# Designing a minibinder against a DUF4258 protein

The target is a DUF4258 domain-containing protein from Enhygromyxa salina.

Target sequence: MFDGEPFSPAHAKRIIRTCLGAGGVVIFTKHARVELANDQMTEQDALNVLRGGIVTHDGYQGSSHRYQVNTSRFCVVVAFDSKTETIVVTAWRRS

Starting binder sequence: RRSEPRTLYIQGPEGGLLVELESPAMEARFRAVARRLARRLRGRLARRSPAEIRERIREAFAEVDPAARRLSDAEARVLLAFILRQ

A model of the two together, with the target as the first chain:
Amino acid sequence: MFDGEPFSPAHAKRIIRTCLGAGGVVIFTKHARVELANDQMTEQDALNVLRGGIVTHDGYQGSSHRYQVNTSRFCVVVAFDSKTETIVVTAWRRS
Amino acid sequence: RRSEPRTLYIQGPEGGLLVELESPAMEARFRAVARRLARRLRGRLARRSPAEIRERIREAFAEVDPAARRLSDAEARVLLAFILRQ
Repeated sequence: MFDGEPFSPAHAKRIIRTCLGAGGVVIFTKHARVELANDQMTEQDALNVLRGGIVTHDGYQGSSHRYQVNTSRFCVVVAFDSKTETIVVTAWRRS
Repeated sequence: RRSEPRTLYIQGPEGGLLVELESPAMEARFRAVARRLARRLRGRLARRSPAEIRERIREAFAEVDPAARRLSDAEARVLLAFILRQ
């Protein structure tokens, strides 16, 4: 839980961009990988969504604020463990 | 704090990499030593090739964890990502 959460969409997008760049980390839990597989998504699909999708705040669950990142085809839900570390919580095809 | 292995995406001089580390213990170890390794490597990675950087990371890690096996290229790249966060 960070000082300043929930972040605005713009701020969350900047943090995601940082986590995708040098010195940043994006983490896929085992649960997230199962969810991706269930929807025939790869980790690379999720990373592409994080690079180009539209960010909104998704609420507070499981002791963390969550953010949706959406494209026309996919949704990826993330939480932040630090300003350089994003955790993919779940994902699905939007159809 | 993680009980299950995780896949990490990192970005570095050689591009992006998806890596599943051998165990949650290995990830925790890398995080625990990263600050000490960053201090040991201060100024020693500039103007080096990616292969040279990986070898210097292996050497520094072996000094702080002599019982550990030689890190793979992927493991060295993950450890570098943690070092760079310092």

All structures and outcomes here are computed, with no affinity measurements behind them.

## 1. L21→V

What does L21→V, a shortening in the binder's second strand, do to the starting design? It is predicted to strengthen binding greatly, and this variant becomes the parent sequence.

Neither side chain holds a steady contact with the target, so the effect appears indirect. Binder T7 gains a hydrogen bond to target R33, while binder Q11 now rests against target L20 and bonds backbone to backbone with G23. In exchange, binder Y9 lets go of target L20 and R51, and binder L18 leaves target F28. Valine suits β-strands and may help seat the binder's sheet, though the contacts do not establish a cause.

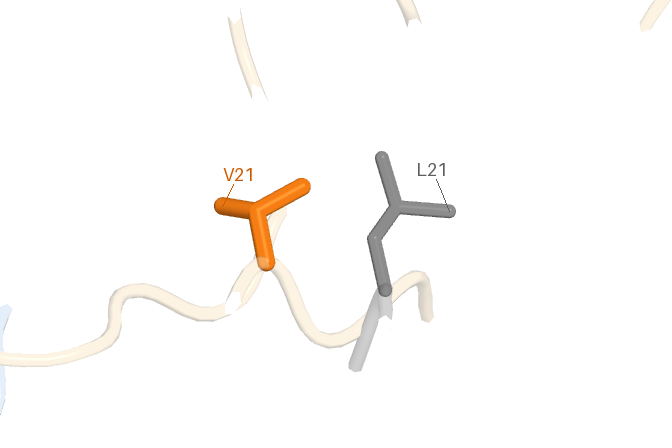
L21→V, with the old side chain in gray and the new in orange; target residues, blue in these close-ups, are too distant to appear. Each close-up shows one of several predicted models, with close polar atoms joined by dashes; the text counts only contacts that most of the models share.

## 2. R85→H

Can histidine stand in for arginine in the binder's fourth helix, through R85→H? Predicted affinity is essentially unchanged, so the parent sequence stays.

Like arginine, histidine hydrogen-bonds to the backbone of target A22 and lies against G23 and T84, although binder Q11 loses its packing with target G24. Since histidine is shorter and mostly neutral, arginine's length and full charge seem dispensable.

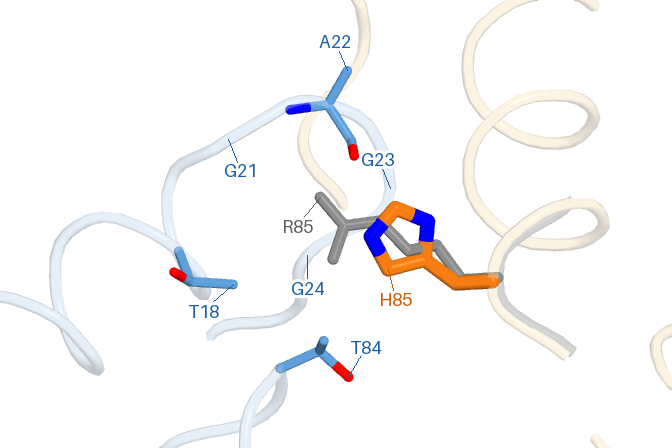
Binder R85→H beside target T18, G21, A22, G23, G24 and T84.

## 3. R31→G

What follows from R31→G, which removes a side chain from the binder's first helix? Predicted affinity is far lower, and the swap is dropped.

The arginine forms a salt bridge with target E85, whereas glycine has no lasting contact. The binder shifts, and its Q11 parts from target L20 and from the backbone of G23 and G24. Binder Y9 returns to target L20 and R51, evidently without making up the loss. The missing charge pair is a likely cause, but glycine may also loosen the helix.

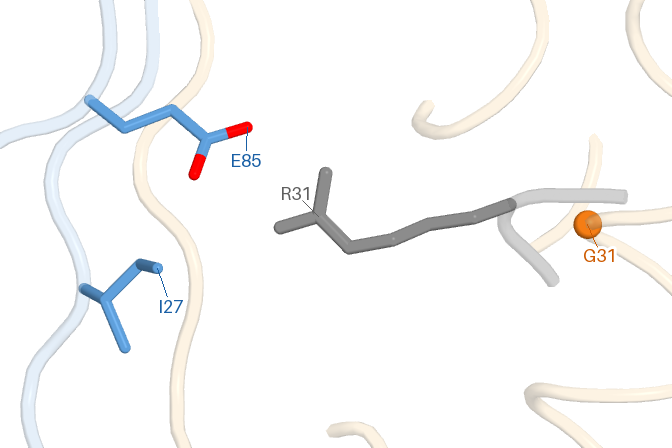
Binder R31→G with target I27 and E85.

## 4. F82→Q

How does the fourth helix take F82→Q, from aromatic to polar? The swap is computed to be highly unfavorable and is not kept.

In the parent sequence, the phenylalanine covers target V25. With glutamine, the binder cannot be placed reliably, so there are no new contacts to interpret. A polar amide is probably a poor partner for valine's hydrocarbon surface.

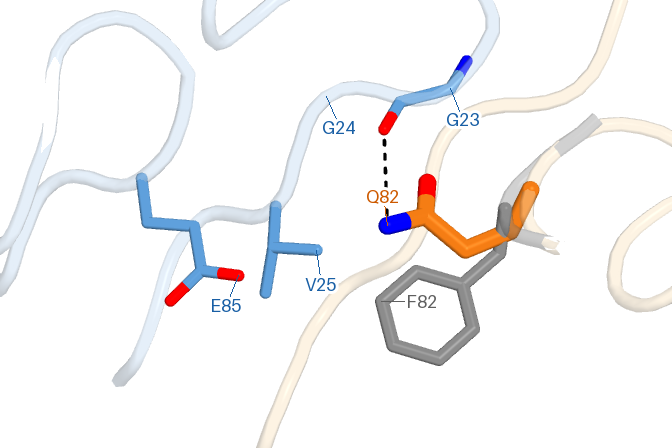
Binder F82→Q near target G23, G24, V25 and E85.

## 5. R85→F

And if binder position 85 receives a nonpolar ring, with R85→F? This is predicted to weaken binding sharply, leaving arginine in place.

Phenylalanine lies against target G23, G24 and V25, giving up T84 and the hydrogen bond to A22. Binder Q11 also loses target L20 and its backbone pairing with G23 and G24, despite new contacts elsewhere. Histidine is a ring too and is tolerated, so the important difference may be that phenylalanine's side chain cannot donate a hydrogen bond.

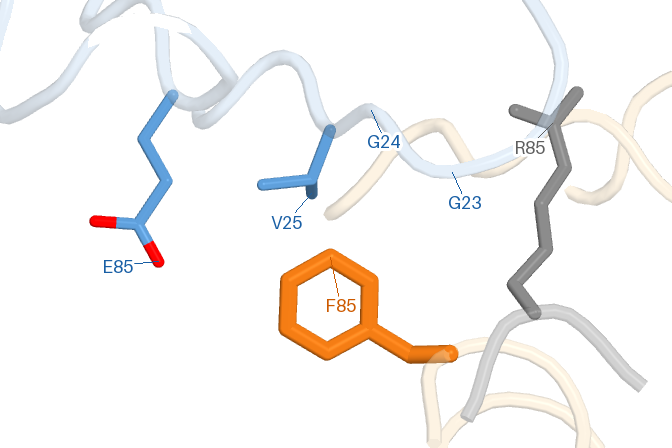
Binder R85→F, with the earlier binder overlaid on the variant's pose, near target G23, G24, V25 and E85.

## 6. R85→E

What about reversing the charge, with R85→E? Predicted affinity is lower, though the drop is smaller than with phenylalanine, and the parent sequence stands.

Glutamate touches target A22 and G23 but makes no hydrogen bond to the A22 backbone. Binder Q11 again loses its backbone bonds to target G23 and G24, bonding to R51 instead. A pattern emerges at binder position 85: arginine and histidine, which can donate a hydrogen bond, fare better than phenylalanine and glutamate, which normally cannot. That bond may help hold the neighboring strand pairing together.

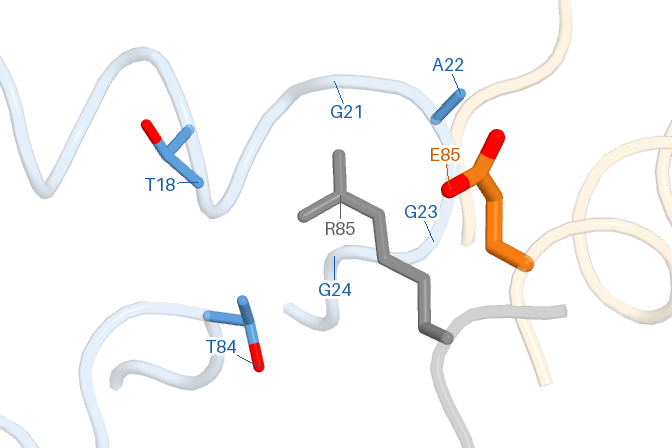
Binder R85→E among target T18, G21, A22, G23, G24 and T84.

## 7. I10→Q

Does the binder's first strand accept an amide, as in I10→Q? Binding is predicted to be much weaker, so the variant is set aside.

The isoleucine sits against target V25, sharing it with binder F82. The glutamine variant has no dependable bound arrangement. It plausibly sacrifices both a hydrophobic contact and the strand preference of a β-branched side chain.

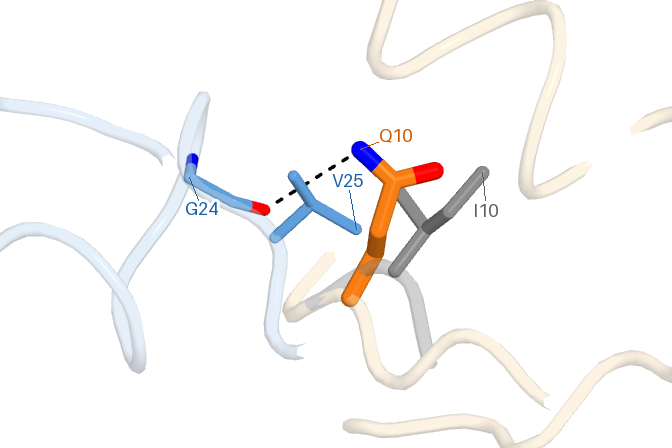
Binder I10→Q next to target G24 and V25.

## 8. I10→R

Would the longer, charged side chain of I10→R behave differently? It too is computed to be strongly unfavorable, and isoleucine stays.

Again the model leaves the binder's placement uncertain. Arginine has a hydrocarbon stem, but its charged tip is costly to shield from water. Together, these two polar swaps suggest that target V25 needs a nonpolar neighbor here.

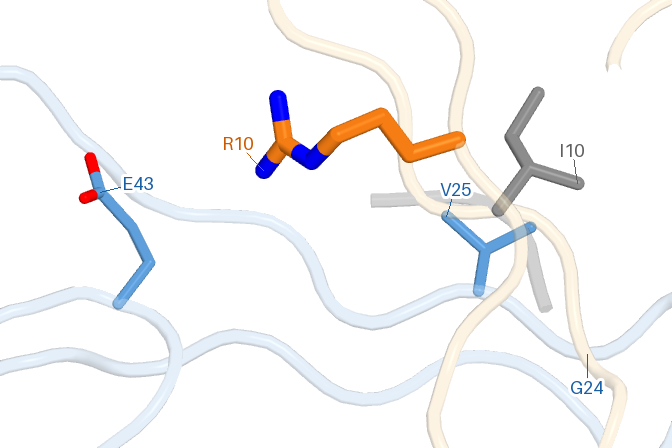
Binder I10→R, overlaid on the parent sequence's pose, with target G24, V25 and E43.

## 9. Y9→H

What changes with Y9→H, a smaller ring one step back along the strand? Predicted affinity holds about level, and the parent sequence keeps its tyrosine.

Both residues pair with the backbone of target V26 and nestle against V26 and F28. Histidine gives up target L47 but picks up E43, both touching it and hydrogen-bonding to it. The new polar contact may offset the lost hydrophobic one, at a site that offers both kinds of partner.

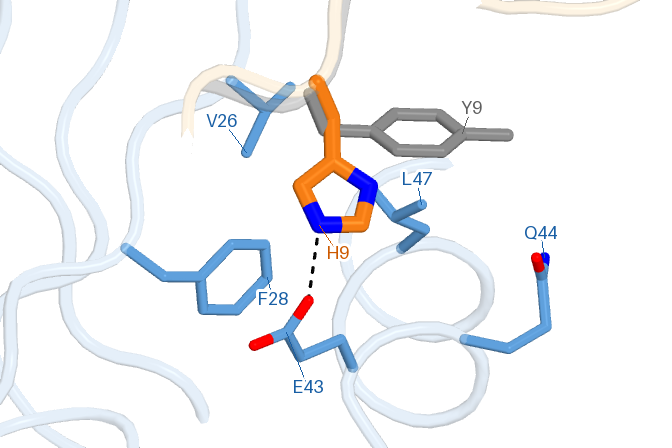
Binder Y9→H amid target V26, F28, E43, Q44 and L47.

## 10. A81→L

How does added bulk in the fourth helix fare, with A81→L? A large loss of affinity is predicted, and the swap goes no further.

The binder's alanine meets target A22, a close approach between small residues. With leucine, no trustworthy complex emerges. Leucine is comfortable in helices, so crowding is the likelier explanation: it may hold the helix away from the target's loop.

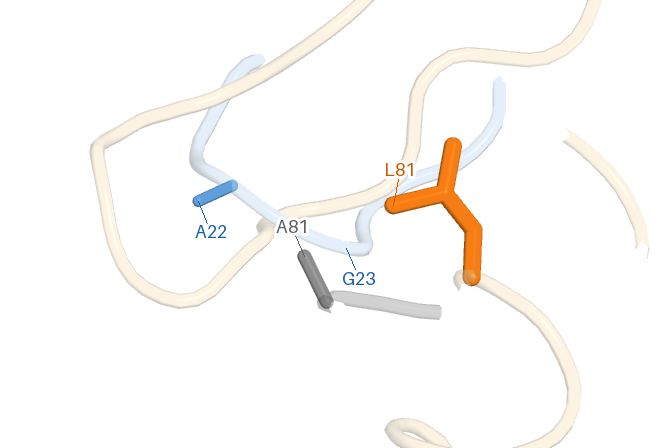
Binder A81→L, superimposed on the parent sequence's pose, beside target A22 and G23.

## 11. F82→V

What happens when binder position 82 shrinks but stays hydrophobic, through F82→V? The change is predicted to weaken binding greatly, so phenylalanine remains.

Valine no longer keeps hold of target V25, and the binder settles differently. Its Q11 loses target L20 and the backbone bonds to G23 and G24, while its Y9 moves back to target L20 and R51. Taken with the glutamine variant, this suggests that the position needs reach as well as hydrophobicity. Valine's modest helix preference could add to the cost.

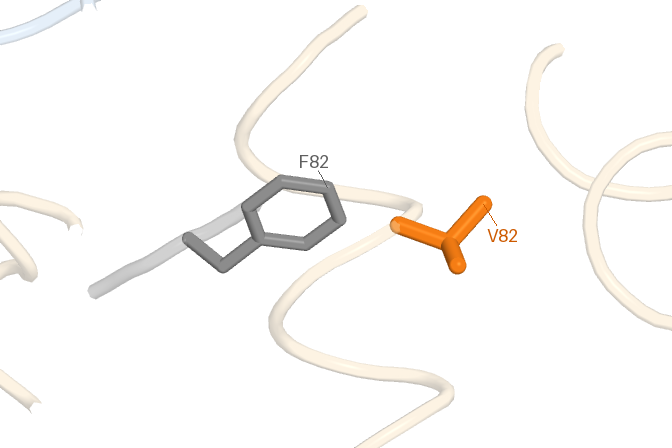
Binder F82→V, with the earlier binder overlaid on the variant's pose and no target residue near enough to draw.

## 12. L8→K

Is there a place for a positive charge in the first strand, by way of L8→K? The computed effect is very unfavorable, and lysine is not adopted.

Leucine leans on target I27, whereas lysine finds no stable partner. The binder moves, and its adjacent Y9 stops packing against target V26. Although the acidic target E85 is nearby, no salt bridge forms. This stretch of the target's strand seems to prefer hydrophobic cover.

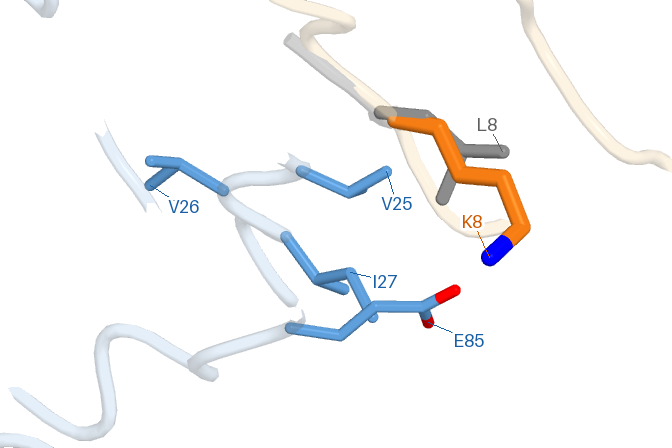
Binder L8→K alongside target V25, V26, I27 and E85.

## 13. Q11→L

What comes of Q11→L, from polar to nonpolar farther along that strand? It is predicted to strengthen binding, and the variant becomes the new parent sequence, with V21 retained.

Leucine preserves the backbone bonds to target G23 and G24 and the packing against L20 and G24, losing only the contact with G21. Elsewhere, binder T7 now presses against target R33, and binder Y9 reaches target E43 and hydrogen-bonds to Q44. Backbone pairing does not require glutamine's amide, and leucine is probably the better match for hydrophobic target L20. The added contacts along the strand may contribute too.

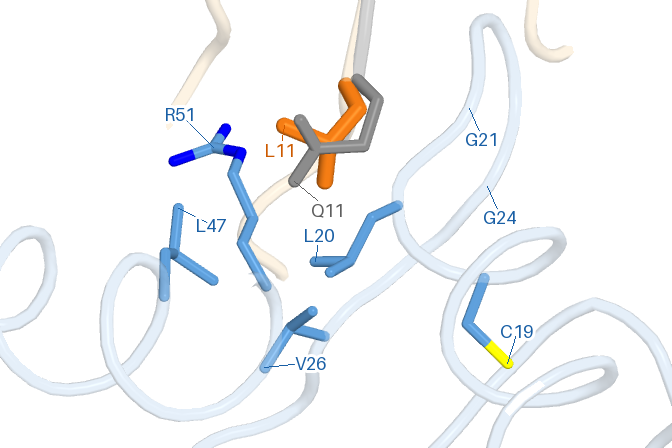
Binder Q11→L with target C19, L20, G21, G24, V26, L47 and R51.

## 14. E22→L

What does leucine do in the loop after the binder's second strand, with E22→L? Predicted affinity falls steeply, and the parent sequence is kept.

The glutamate has no persistent contact with the target, yet the leucine variant cannot be positioned with any certainty. The contacts do not explain this. Perhaps the glutamate supports the binder's own loop or fold.

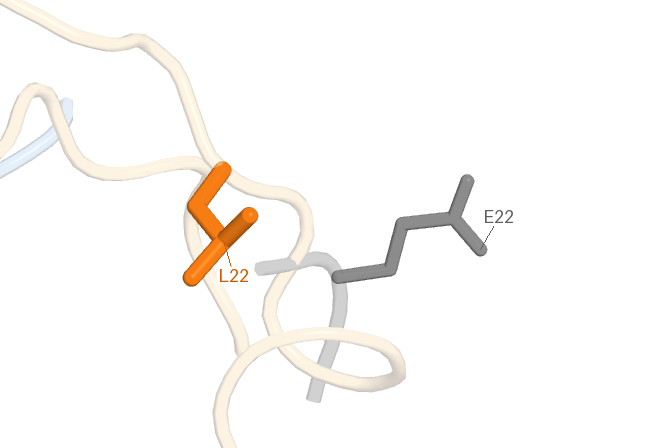
Binder E22→L, overlaid on the parent sequence's pose, with no target residue within drawing distance.

## 15. E75→D

Does it matter if an acid in the fourth helix is shortened, as in E75→D? The swap is computed to be about neutral and is not carried forward.

Neither residue steadily engages the target. Keeping the charge at a position outside the interface presumably disturbs little.

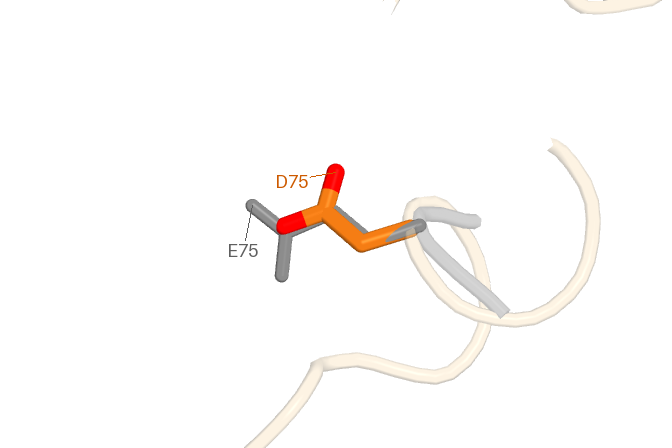
Binder E75→D, with no target residue close enough to show.

## 16. A81→V

How does A81→V, a smaller enlargement than leucine, work out? Binding is predicted to be far weaker, so alanine stays.

The alanine still rests against target A22, while valine leaves the model without a convincing complex. Valine is less suited to helices, but helix-friendly leucine fares badly as well. Lack of space is the simplest inference that fits both.

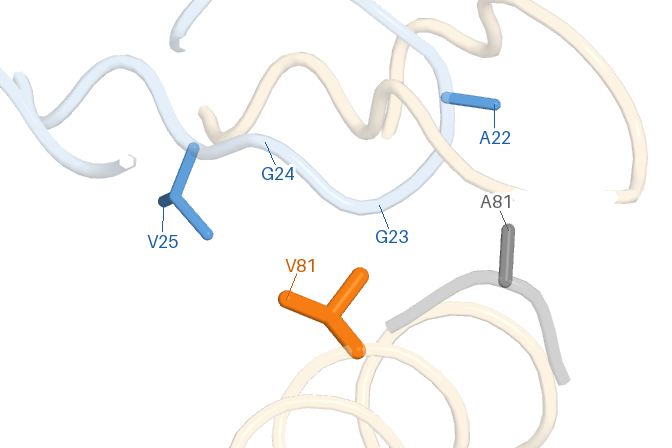
Binder A81→V, superimposed on the parent sequence's pose, near target A22, G23, G24 and V25.

## The resulting design and the target's preferences

The best design overall carries L21→V + Q11→L. Its predicted affinity is far higher than the starting design's, and its interface is modelled with confidence.

Final binder sequence: RRSEPRTLYILGPEGGLLVEVESPAMEARFRAVARRLARRLRGRLARRSPAEIRERIREAFAEVDPAARRLSDAEARVLLAFILRQ

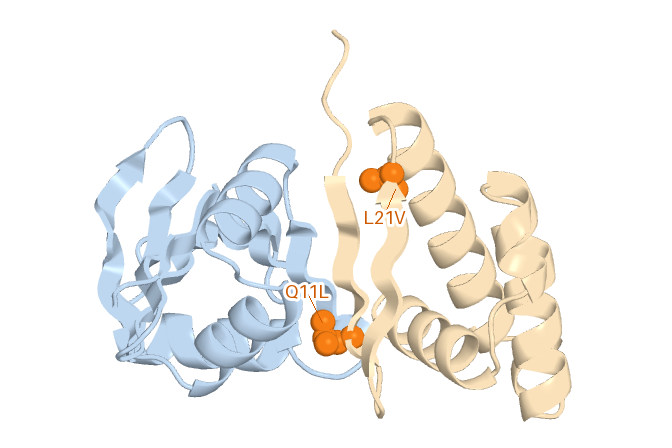
The whole final complex, with the target in pale blue, the binder in pale orange and the side chains that differ from the start as orange spheres.

The predictions favor a binder strand paired along the target's strand from G23 to F28, using the backbones of binder T7, Y9 and L11. They favor hydrophobic side chains along it: binder L8 against target I27, binder I10 against target V25, and binder L11 against target L20. Binder position 9 takes tyrosine or histidine beside target V26 and F28.

In the fourth helix, they favor a small alanine at binder position 81 facing target A22, a large hydrophobic ring at 82 over target V25, and a hydrogen-bond donor at 85 for the target's A22 backbone. Binder R31 is worth keeping opposite target E85. Salt bridges from binder R6 to target D81 and from binder E20 to target R33 also appear, though no swap tests them.

The predictions argue against polar or charged residues at binder positions 8 and 10, extra bulk at 81, a smaller or polar residue at 82, a non-donor at 85 and glycine at 31. Even away from the contact surface, they favor valine over leucine at binder position 21 and glutamate over leucine at 22.